Side-chain changes in an antibody against a plant lipocalin

The target is a lipocalin/cytosolic fatty-acid binding domain-containing protein from Pentapetalae: MTEKELKVVKGLDLKRYMGRWYEIASFQSFFQPKDGRDTRATYTLKDDGTVHVLNETWTGGKRISIEGYASKADPKSDEAKLKVKFNLVPIVGDYWVLYVDPGYQYAVVGEPRRKSLWILSRRSHLNKEIYDDLVKKAKEEGYDVSKLHKTPQSDTPPNEEGPVDTKGVWWFKSLFGK

The starting binder is an antibody Fv: VH: QVQLQESGPGLVKPSETLSLTCTVSGFSLSKIILHWVRQAPGKGLEWLGVINSSGKTIYNTPFTSRLTISVDTSKNQFSLKLSSVTAADTAVYYCAREISSAFLHWGQGTLVTVSS VL: EIVLTQSPDFQSVTPKEKVTITCRASQSVVSFFHWYQQKPDQSPKLLIKHPNILLSGIPSRFSGSGSGTDFTLTINSLEAEDAATYYCQQSYSFPYTFGQGTKLEIK

Predicted structure:
Amino acid sequence: MTEKELKVVKGLDLKRYMGRWYEIASFQSFFQPKDGRDTRATYTLKDDGTVHVLNETWTGGKRISIEGYASKADPKSDEAKLKVKFNLVPIVGDYWVLYVDPGYQYAVVGEPRRKSLWILSRRSHLNKEIYDDLVKKAKEEGYDVSKLHKTPQSDTPPNEEGPVDTKGVWWFKSLFGK
Amino acid sequence: QVQLQESGPGLVKPSETLSLTCTVSGFSLSKIILHWVRQAPGKGLEWLGVINSSGKTIYNTPFTSRLTISVDTSKNQFSLKLSSVTAADTAVYYCAREISSAFLHWGQGTLVTVSS
Amino acid sequence: EIVLTQSPDFQSVTPKEKVTITCRASQSVVSFFHWYQQKPDQSPKLLIKHPNILLSGIPSRFSGSGSGTDFTLTINSLEAEDAATYYCQQSYSFPYTFGQGTKLEIK
């Protein structure tokens, strides 16, 4: 019996995908701060074609962050499959864009083992009808969506300057399906 | 303009500890990722390890028991200590700054000779 | 550990000729791959990052190609100043590793 392969976006406009994405929901890692909030990612396309990745979350009023770089897994393919290497993390993770809307406002991201799932939005809050549709898309791809946890997001997201490299181990564990 | 400069004694006796410093100028240490690489005379490049500004390290496997890499952000300095040295540790030692996973900035290197 | 194997180890080359250096990785490094030039008694110098991105100030006669496991550095019209040892390097996974080097001499 062959496991169904995840379908990914084809022809992703990487430049349009850049910028800030708020985490609306994700599969929560056991090592993740339980009081974590305002989790977000910021992607910047570099001149060398790599993507700078900054992931941030707040716990107890303090920012936790990790930085890294992403690159297309196969530069000859039109599939939205990237490899993410976080600074000083010993393994490279998979980042597969499963869905992005035509306006590049909402996204569903996973990886081939279905151990990690993210629901992302340009805004820190997401309309329930849109959220439910994104979750349905993930369910149709074989995800156990009952594992999704809504990420607390402030009405006015934090506006702190770029982070110091910190204890970002839980992003690493999420990427590898632990 | 980022500058890296290695310093330390050029001669170390066998079984002792090799101790080097890399001084960084022209860049804030808050985001630096600093590597140590060595090159034995007439040989190729060997990666030793990496440290970030918060002090997190990863060492190449053969060196995990002998190598310590550290940072002192107040002095803009990174340090390398290699214990229990032998003649096989004779090399030019470089510090190098990683940008987008490549080593863009290198120090001039410092030769360390291990001699009885 | 990812082993990088360069070919050739050594080459004596006439000026203005085309030179090709290859590097093979023991497993895929995707595009986390770089080339360095080292002249005698000097530090290594980054030439090409992410197999095909030429650094500012590096002559356009240098180019790189490849992805995955097989990578190539090309010097299209060799100049006397290009006499050096060339190293490939992967940054896909720790430990970072270098190829054994390719020494070019001018004939």
């Amino acid at each position: 019996m062959t496991e169904k392969e995840l379908k990914v976006v084809k022809g992703l406009d990487l430049k349009r995908y850049m910028g800030r994405w708020y985490e609306i929901a994700s599969f929560q890692s056991f090592f993740q701060p339980k009081d974590g909030r305002d989790t977000r990612a910021t992607y910047t396309l570099k001149d060398d074609g790599t993507v700078h990745v900054l992931n941030e979350t707040w716990t107890g009023g303090k920012r936790i962050s990790i930085e890294g770089y992403a690159s297309k897994a196969d530069p000859k393919s039109d599939e939205a499959k990237l490899k993410v290497k976080f600074n000083l993390v010993p393994i490279v993770g998979d980042y597969w864009v499963l869905y992005v809307d035509p306006g590049y406002q909402y996204a569903v991201v996973g990886e081939p083992r279905r151990k990690s799932l993210w629901i992302l939005s340009r805004r820190s809050h997401l309309n329930k009808e849109i959220y439910d549709d994104l979750v349905k898309k993930a369910k149709e791809e074989g995800y156990d969506v009952s594992k999704l946890h809504k990420t607390p997001q402030s009405d006015t997201p934090p506006n702190e300057e770029g982070p110091v490299d910190t204890k970002g181990v839980w992003w690493f564990k999420s990427l590898f399906g632990k | 303009q980022v500058q890296l400069q290695e310093s330390g004694p050029g001669l170390v006796k066998p079984s002792e500890t090799l101790s080097l410093t890399c001084t960084v100028s022209g860049f804030s240490l808050s985001k630096i990722i600093l590597h140590w690489v060595r090159q034995a005379p007439g040989k190729g490049l060997e990666w030793l390890g990496v440290i970030n500004s918060s002090g997190k390290t990863i060492y190449n496997t053969p060196f995990t028991s002998r190598l310590t890499i550290s940072v002192d952000t107040s002095k803009n300095q990174f340090s390398l200590k290699l214990s229990s040295v032998t003649a096989a540790d004779t090399a030019v030692y470089y510090c190098a700054r990683e940008i987008s996973s490549a080593f863009l900035h290198w120090g001039q290197g410092t030769l360390v000779t291990v001699s009885s | 550990e990812i082993v990088l194997t360069q070919s050739p180890d050594f080459q004596s080359v006439t000026p203005k000729e085309k030179v090709t250096i290859t590097c093979r990785a023991s497993q895929s490094v995707v595009s986390f791959f770089h080339w360095y030039q080292q002249k005698p008694d000097q530090s290594p110098k980054l030439l090409i990052k992410h197999p095909n991105i030429l650094l500012s100030g590096i002559p356009s006669r240098f180019s790189g190609s490849g992805s995955g496991t097989d990578f190539t550095l090309t010097i299209n019209s060799l100049e006397a100043e290009d006499a050096a040892t060339y190293y490939c390097q992967q940054s896909y996974s720790f430990p970072y590793t270098f190829g054994q080097g390719t020494k070019l001499e001018i004939k």

The site spans several target strands and their loops. It includes the hydrophobic run L88, V89 and P90, a strand surface bearing Y69, S71, K83 and K85, and the charged stretch K46, D47 and D48. Binder residues are marked HC for the heavy chain or LC for the light chain, and numbering is sequential along each chain. All structures and binding effects described here are computed, not measured. Each trial is compared with the parent sequence, the best design up to that point.

LC F94, in CDR-L3, rests against target L88, V89 and P90. What does adding a hydroxyl with LC F94->Y do? Predicted affinity rises, and the mutation joins the parent sequence. Tyrosine gives up target P90, keeps L88 and V89, and hydrogen-bonds to the L88 backbone, which probably anchors the ring to the loop.

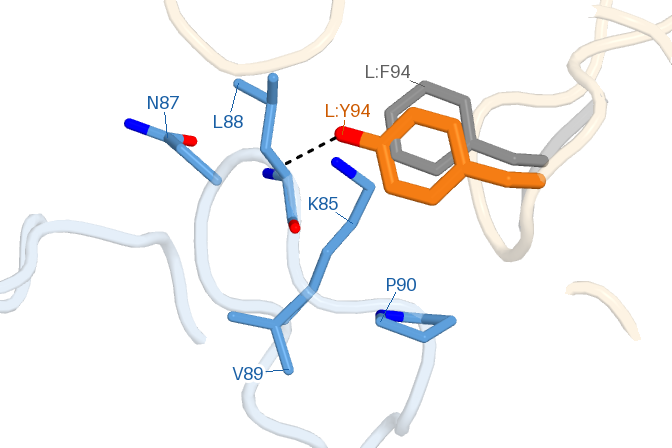
LC F94->Y beside target L88, V89 and P90, with the old side chain gray, the new one orange and target residues blue. Dashes in these pictures mark polar contacts in a single prediction; the discussion ignores those that don't recur across predictions.

HC I33, in CDR-H1, lies against target N87. How does HC I33->P fare? It is predicted to impair binding, so isoleucine stays. Proline touches both N87 and L88 of the target, so the contacts do not explain the loss. Its constrained backbone may suit the CDR poorly.

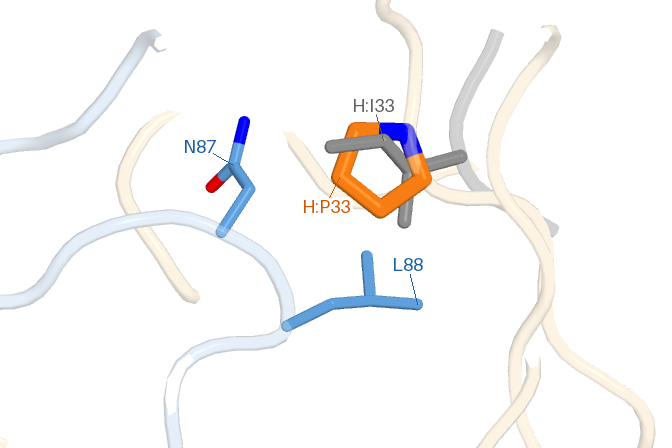
HC I33->P beside target N87 and L88.

LC Y94 touches target L88 and V89 and bonds to the L88 backbone. What follows from LC Y94->H? Predicted affinity falls sharply, and tyrosine is kept. Histidine retains only the packing on target L88, while other LC contacts with target D48, S71 and P75 disappear. The smaller, more polar ring probably fits this loop less well than either tyrosine or phenylalanine.

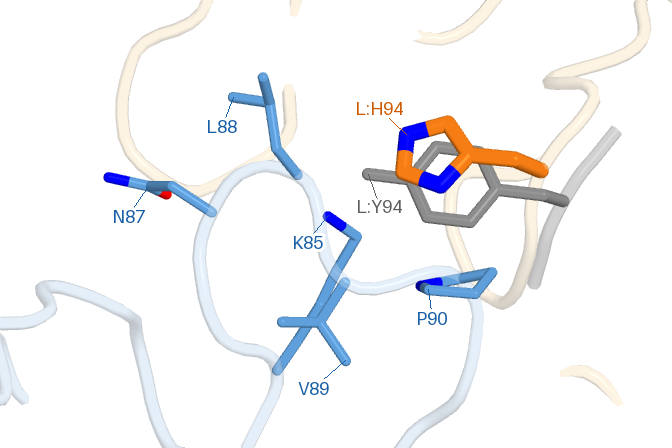
LC Y94->H with target L88, V89 and P90.

LC Y96, also in CDR-L3, lies along target K85 and hydrogen-bonds to it. What happens with LC Y96->Q? The modelled interface deteriorates, and the mutation is dropped. Glutamine hardly reaches the lysine, suggesting that a flexible amide cannot replace a ring that both supports the lysine's carbon chain and positions a hydroxyl.

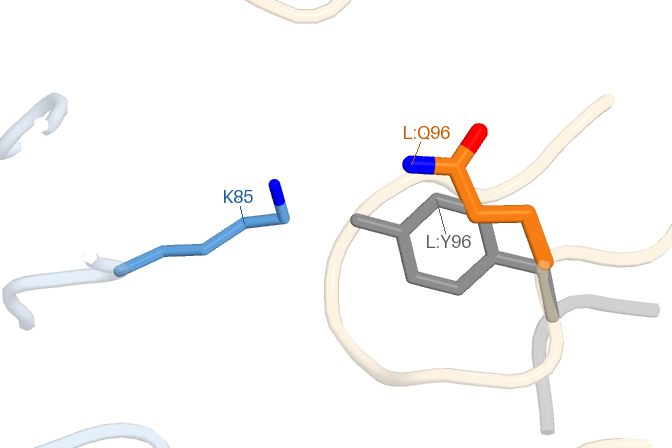
LC Y96->Q next to target K85.

Nearby, LC S91 only grazes target K85. Does LC S91->Q make a difference? Predicted affinity is about level, and serine remains. Glutamine hydrogen-bonds to target K85 through its backbone, and HC S101 also gains a bond to that lysine. A backbone bond needs no particular side chain, which may be why glutamine adds little.

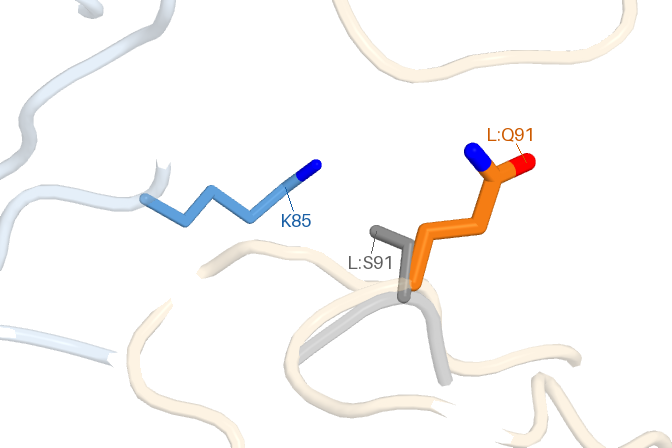
LC S91->Q alongside target K85.

LC S31, in CDR-L1, makes marginal contact with target S71 in the parent's model. What comes of LC S31->V? The mutation is predicted to be harmless, but brings no clear gain and is not retained. Valine merely brushes target T50 and S71, probably burying too little surface to matter.

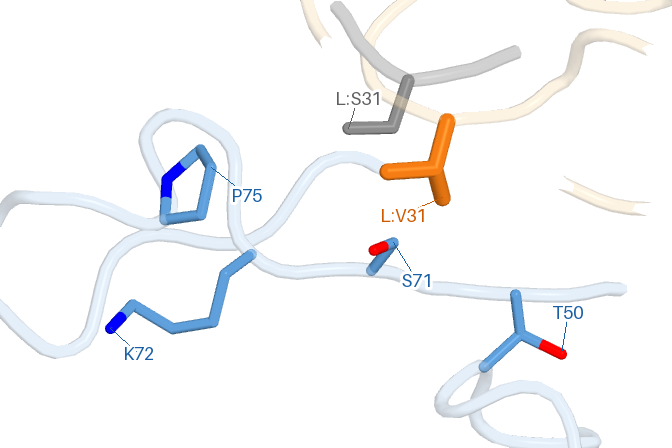
LC S31->V near target T50 and S71.

HC S101, in CDR-H3, sits just within reach of target K85. How does the interface take HC S101->Y? Predicted affinity falls, leaving the parent sequence unchanged. Yet tyrosine contacts target G68, Y69 and K85 and bonds to the backbones of Y69 and K85, while LC Y94 gains target P90. These contacts do not account for the result, though fitting so large and rigid a ring may introduce strain.

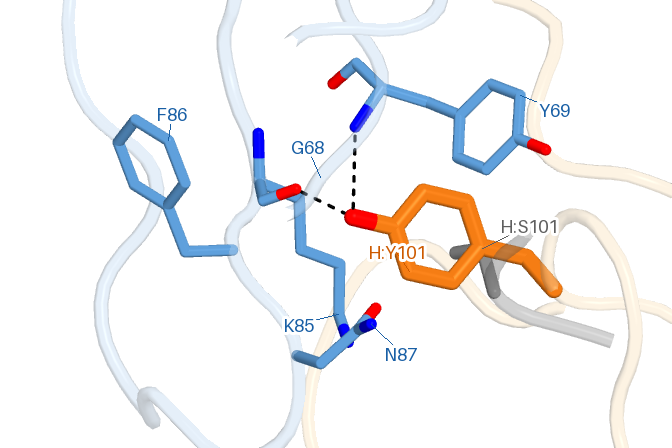
HC S101->Y with target G68, Y69 and K85.

LC F32, in CDR-L1, presses against target S71 and K85. What is the effect of LC F32->Q? It is predicted to be harmful, and phenylalanine stays. Glutamine only skims target T50 and S71. LC Y94 picks up contact with target K85, but that apparently cannot make up for the missing aromatic face.

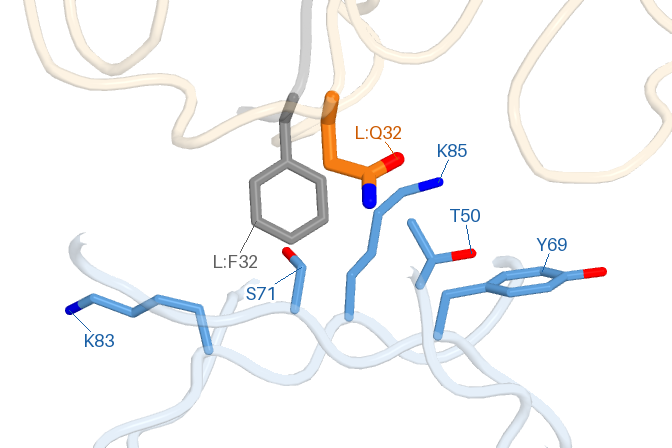
LC F32->Q among target T50, S71 and K85.

HC V50, in CDR-H2, is one of several residues around target L88. What if it grows, with HC V50->W? Predicted affinity falls steeply, and valine is kept. The variant cannot be placed reliably on the target, so its contacts are unknown. Tryptophan plausibly crowds the space that the leucine occupies.

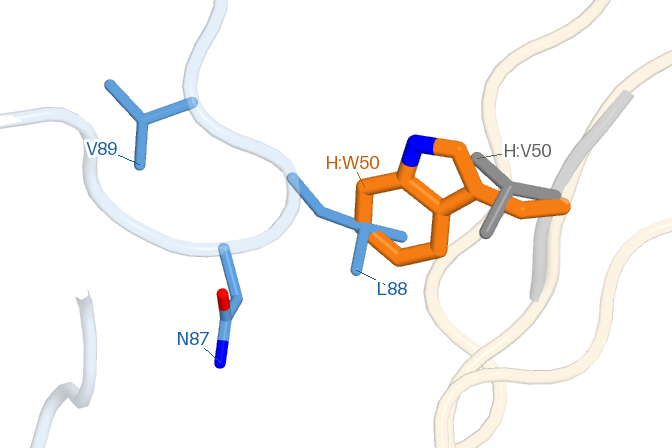
HC V50->W laid onto the parent's pose, with target N87, L88 and V89.

HC K56, in the same CDR, touches target L88 and bonds to its backbone. What does HC K56->W do? Predicted binding hardly changes, and lysine remains. Tryptophan trades those interactions for contact with target V169, so gain and loss may roughly cancel.

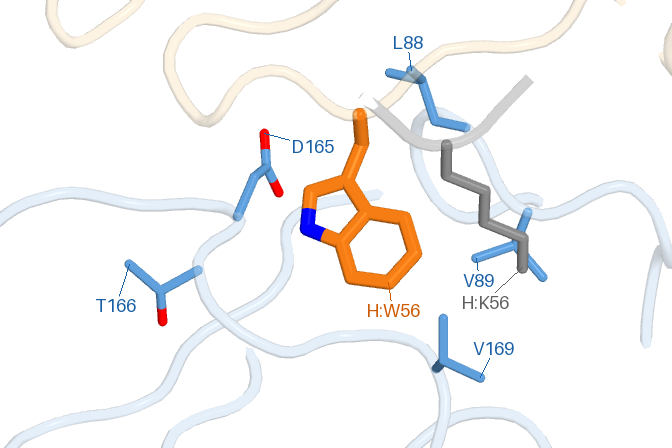
HC K56->W with target L88, V89 and V169.

LC V30, in CDR-L1, nestles against target A73 and K83. How does an acid fare here, through LC V30->D? It is predicted to impair binding severely and is discarded. No dependable binding arrangement emerges. One possibility is that stripping water from the carboxylate in a snug contact costs more than the nearby lysine repays.

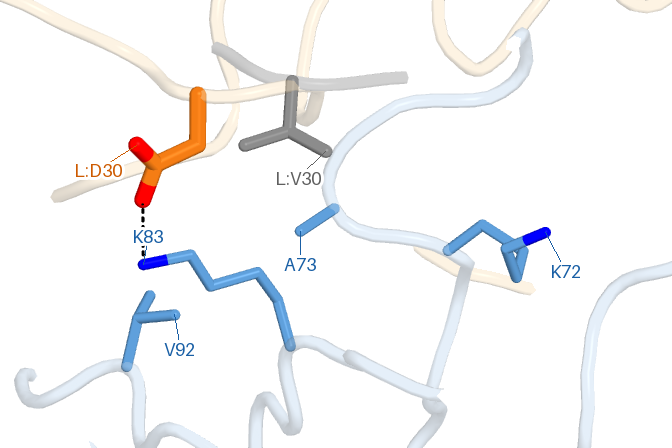
LC V30->D beside target A73 and K83.

HC E98, in CDR-H3, forms a salt bridge with target K85. Where does HC E98->V lead? Predicted affinity falls a long way, so glutamate stays. The modelled complex is too uncertain to read contacts from. Losing a negative charge near the lysine is a plausible cause, although valine may also disturb the shape of CDR-H3.

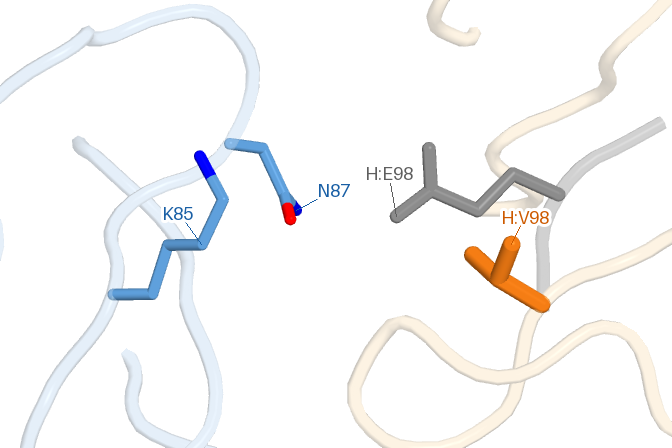
HC E98->V near target K85 and N87.

HC S100, further along that loop, leans on target Y69. What does HC S100->E bring? The modelled interface improves, and the mutation is carried forward. Glutamate keeps the Y69 contact and forms a salt bridge with target K46. It also approaches the acidic target residues D47 and D48, but the attraction seems to outweigh that repulsion.

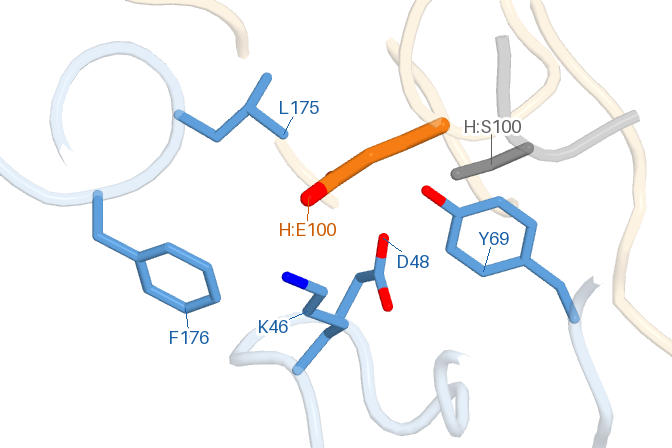
HC S100->E with target K46, D48 and Y69.

HC T57, in CDR-H2, has only glancing contact with target L88. Does HC T57->Y alter anything? The mutation is predicted to be roughly neutral and is left out. Tyrosine engages the leucine no further, probably because it points away. The salt bridge from HC E98 to target K85 disappears without evident cost, so that glutamate's value may extend beyond this pairing.

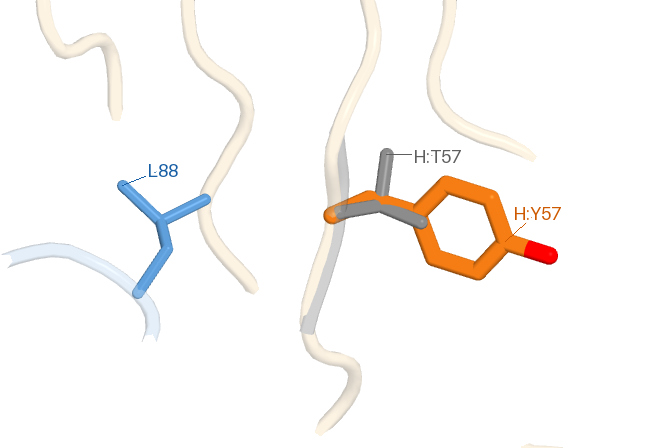
HC T57->Y near target L88.

In the current parent sequence, HC S101 hydrogen-bonds to target K85. What results from HC S101->L? It is predicted to improve binding and enters the parent sequence. Leucine settles against target Y69 and K85. LC Y94 and LC Y96 gain packing on that lysine, and LC V30 on target S71, although the HC E98 salt bridge is lost. Smaller and more adaptable than tyrosine, leucine may fill this space without strain.

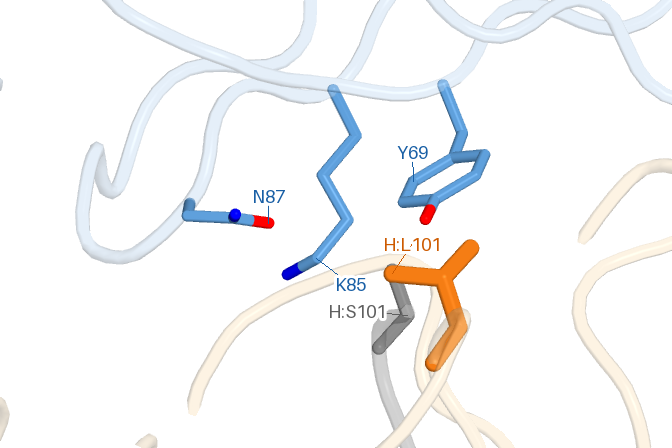
HC S101->L beside target Y69, K85 and N87.

HC L29, in CDR-H1, has no lasting contact with the target. What about HC L29->F? Predicted affinity stays much the same, and leucine is retained. Phenylalanine also stays clear of the target, which probably explains the indifference, even though LC F32 loses its contact with target K85.

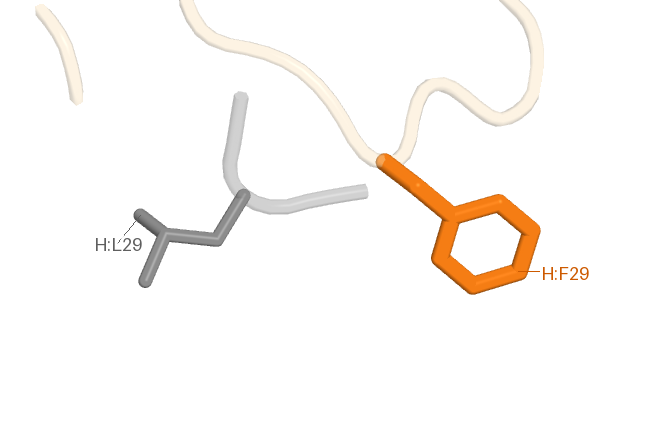
HC L29->F with the parent laid onto the new pose and no target residue close enough to draw.

The best design in the series combines LC F94->Y, HC S100->E and HC S101->L, and is predicted to bind far better than the start: VH: QVQLQESGPGLVKPSETLSLTCTVSGFSLSKIILHWVRQAPGKGLEWLGVINSSGKTIYNTPFTSRLTISVDTSKNQFSLKLSSVTAADTAVYYCAREIELAFLHWGQGTLVTVSS VL: EIVLTQSPDFQSVTPKEKVTITCRASQSVVSFFHWYQQKPDQSPKLLIKHPNILLSGIPSRFSGSGSGTDFTLTINSLEAEDAATYYCQQSYSYPYTFGQGTKLEIK

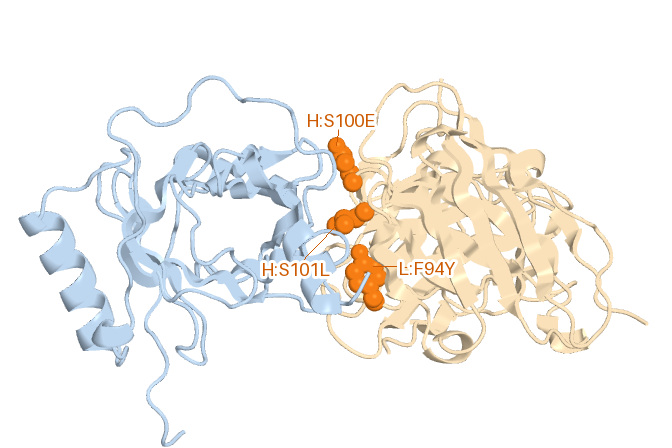
The whole final complex, with the target pale blue, the binder pale orange and side chains that differ from the start as orange spheres.

What, then, does this target want from a binder? The predictions, which place the final interface with confidence, favor close packing around target L88 and K85. HC I33, V50, N52, K56 and I58 surround the leucine, and a tyrosine at LC 94 adds both a ring and a hydrogen bond to its backbone. Around the lysine they favor the aromatic LC F32, Y94 and Y96, a medium-sized aliphatic side chain at HC 101, and glutamate at HC 98, even without a persistent salt bridge. They also favor a small hydrophobic residue at LC 30 against target K83, and an acid at HC 100 long enough to reach target K46.

The predictions argue against large rings at HC 50 and HC 101, proline at HC 33, aspartate at LC 30, valine at HC 98, and smaller polar replacements for the aromatics at LC 32, 94 and 96. The mutations tried at LC 31 and 91 and at HC 29, 56 and 57 make little predicted difference. Added bulk or extra contacts appear to help only when the side chain suits the space and chemistry around it.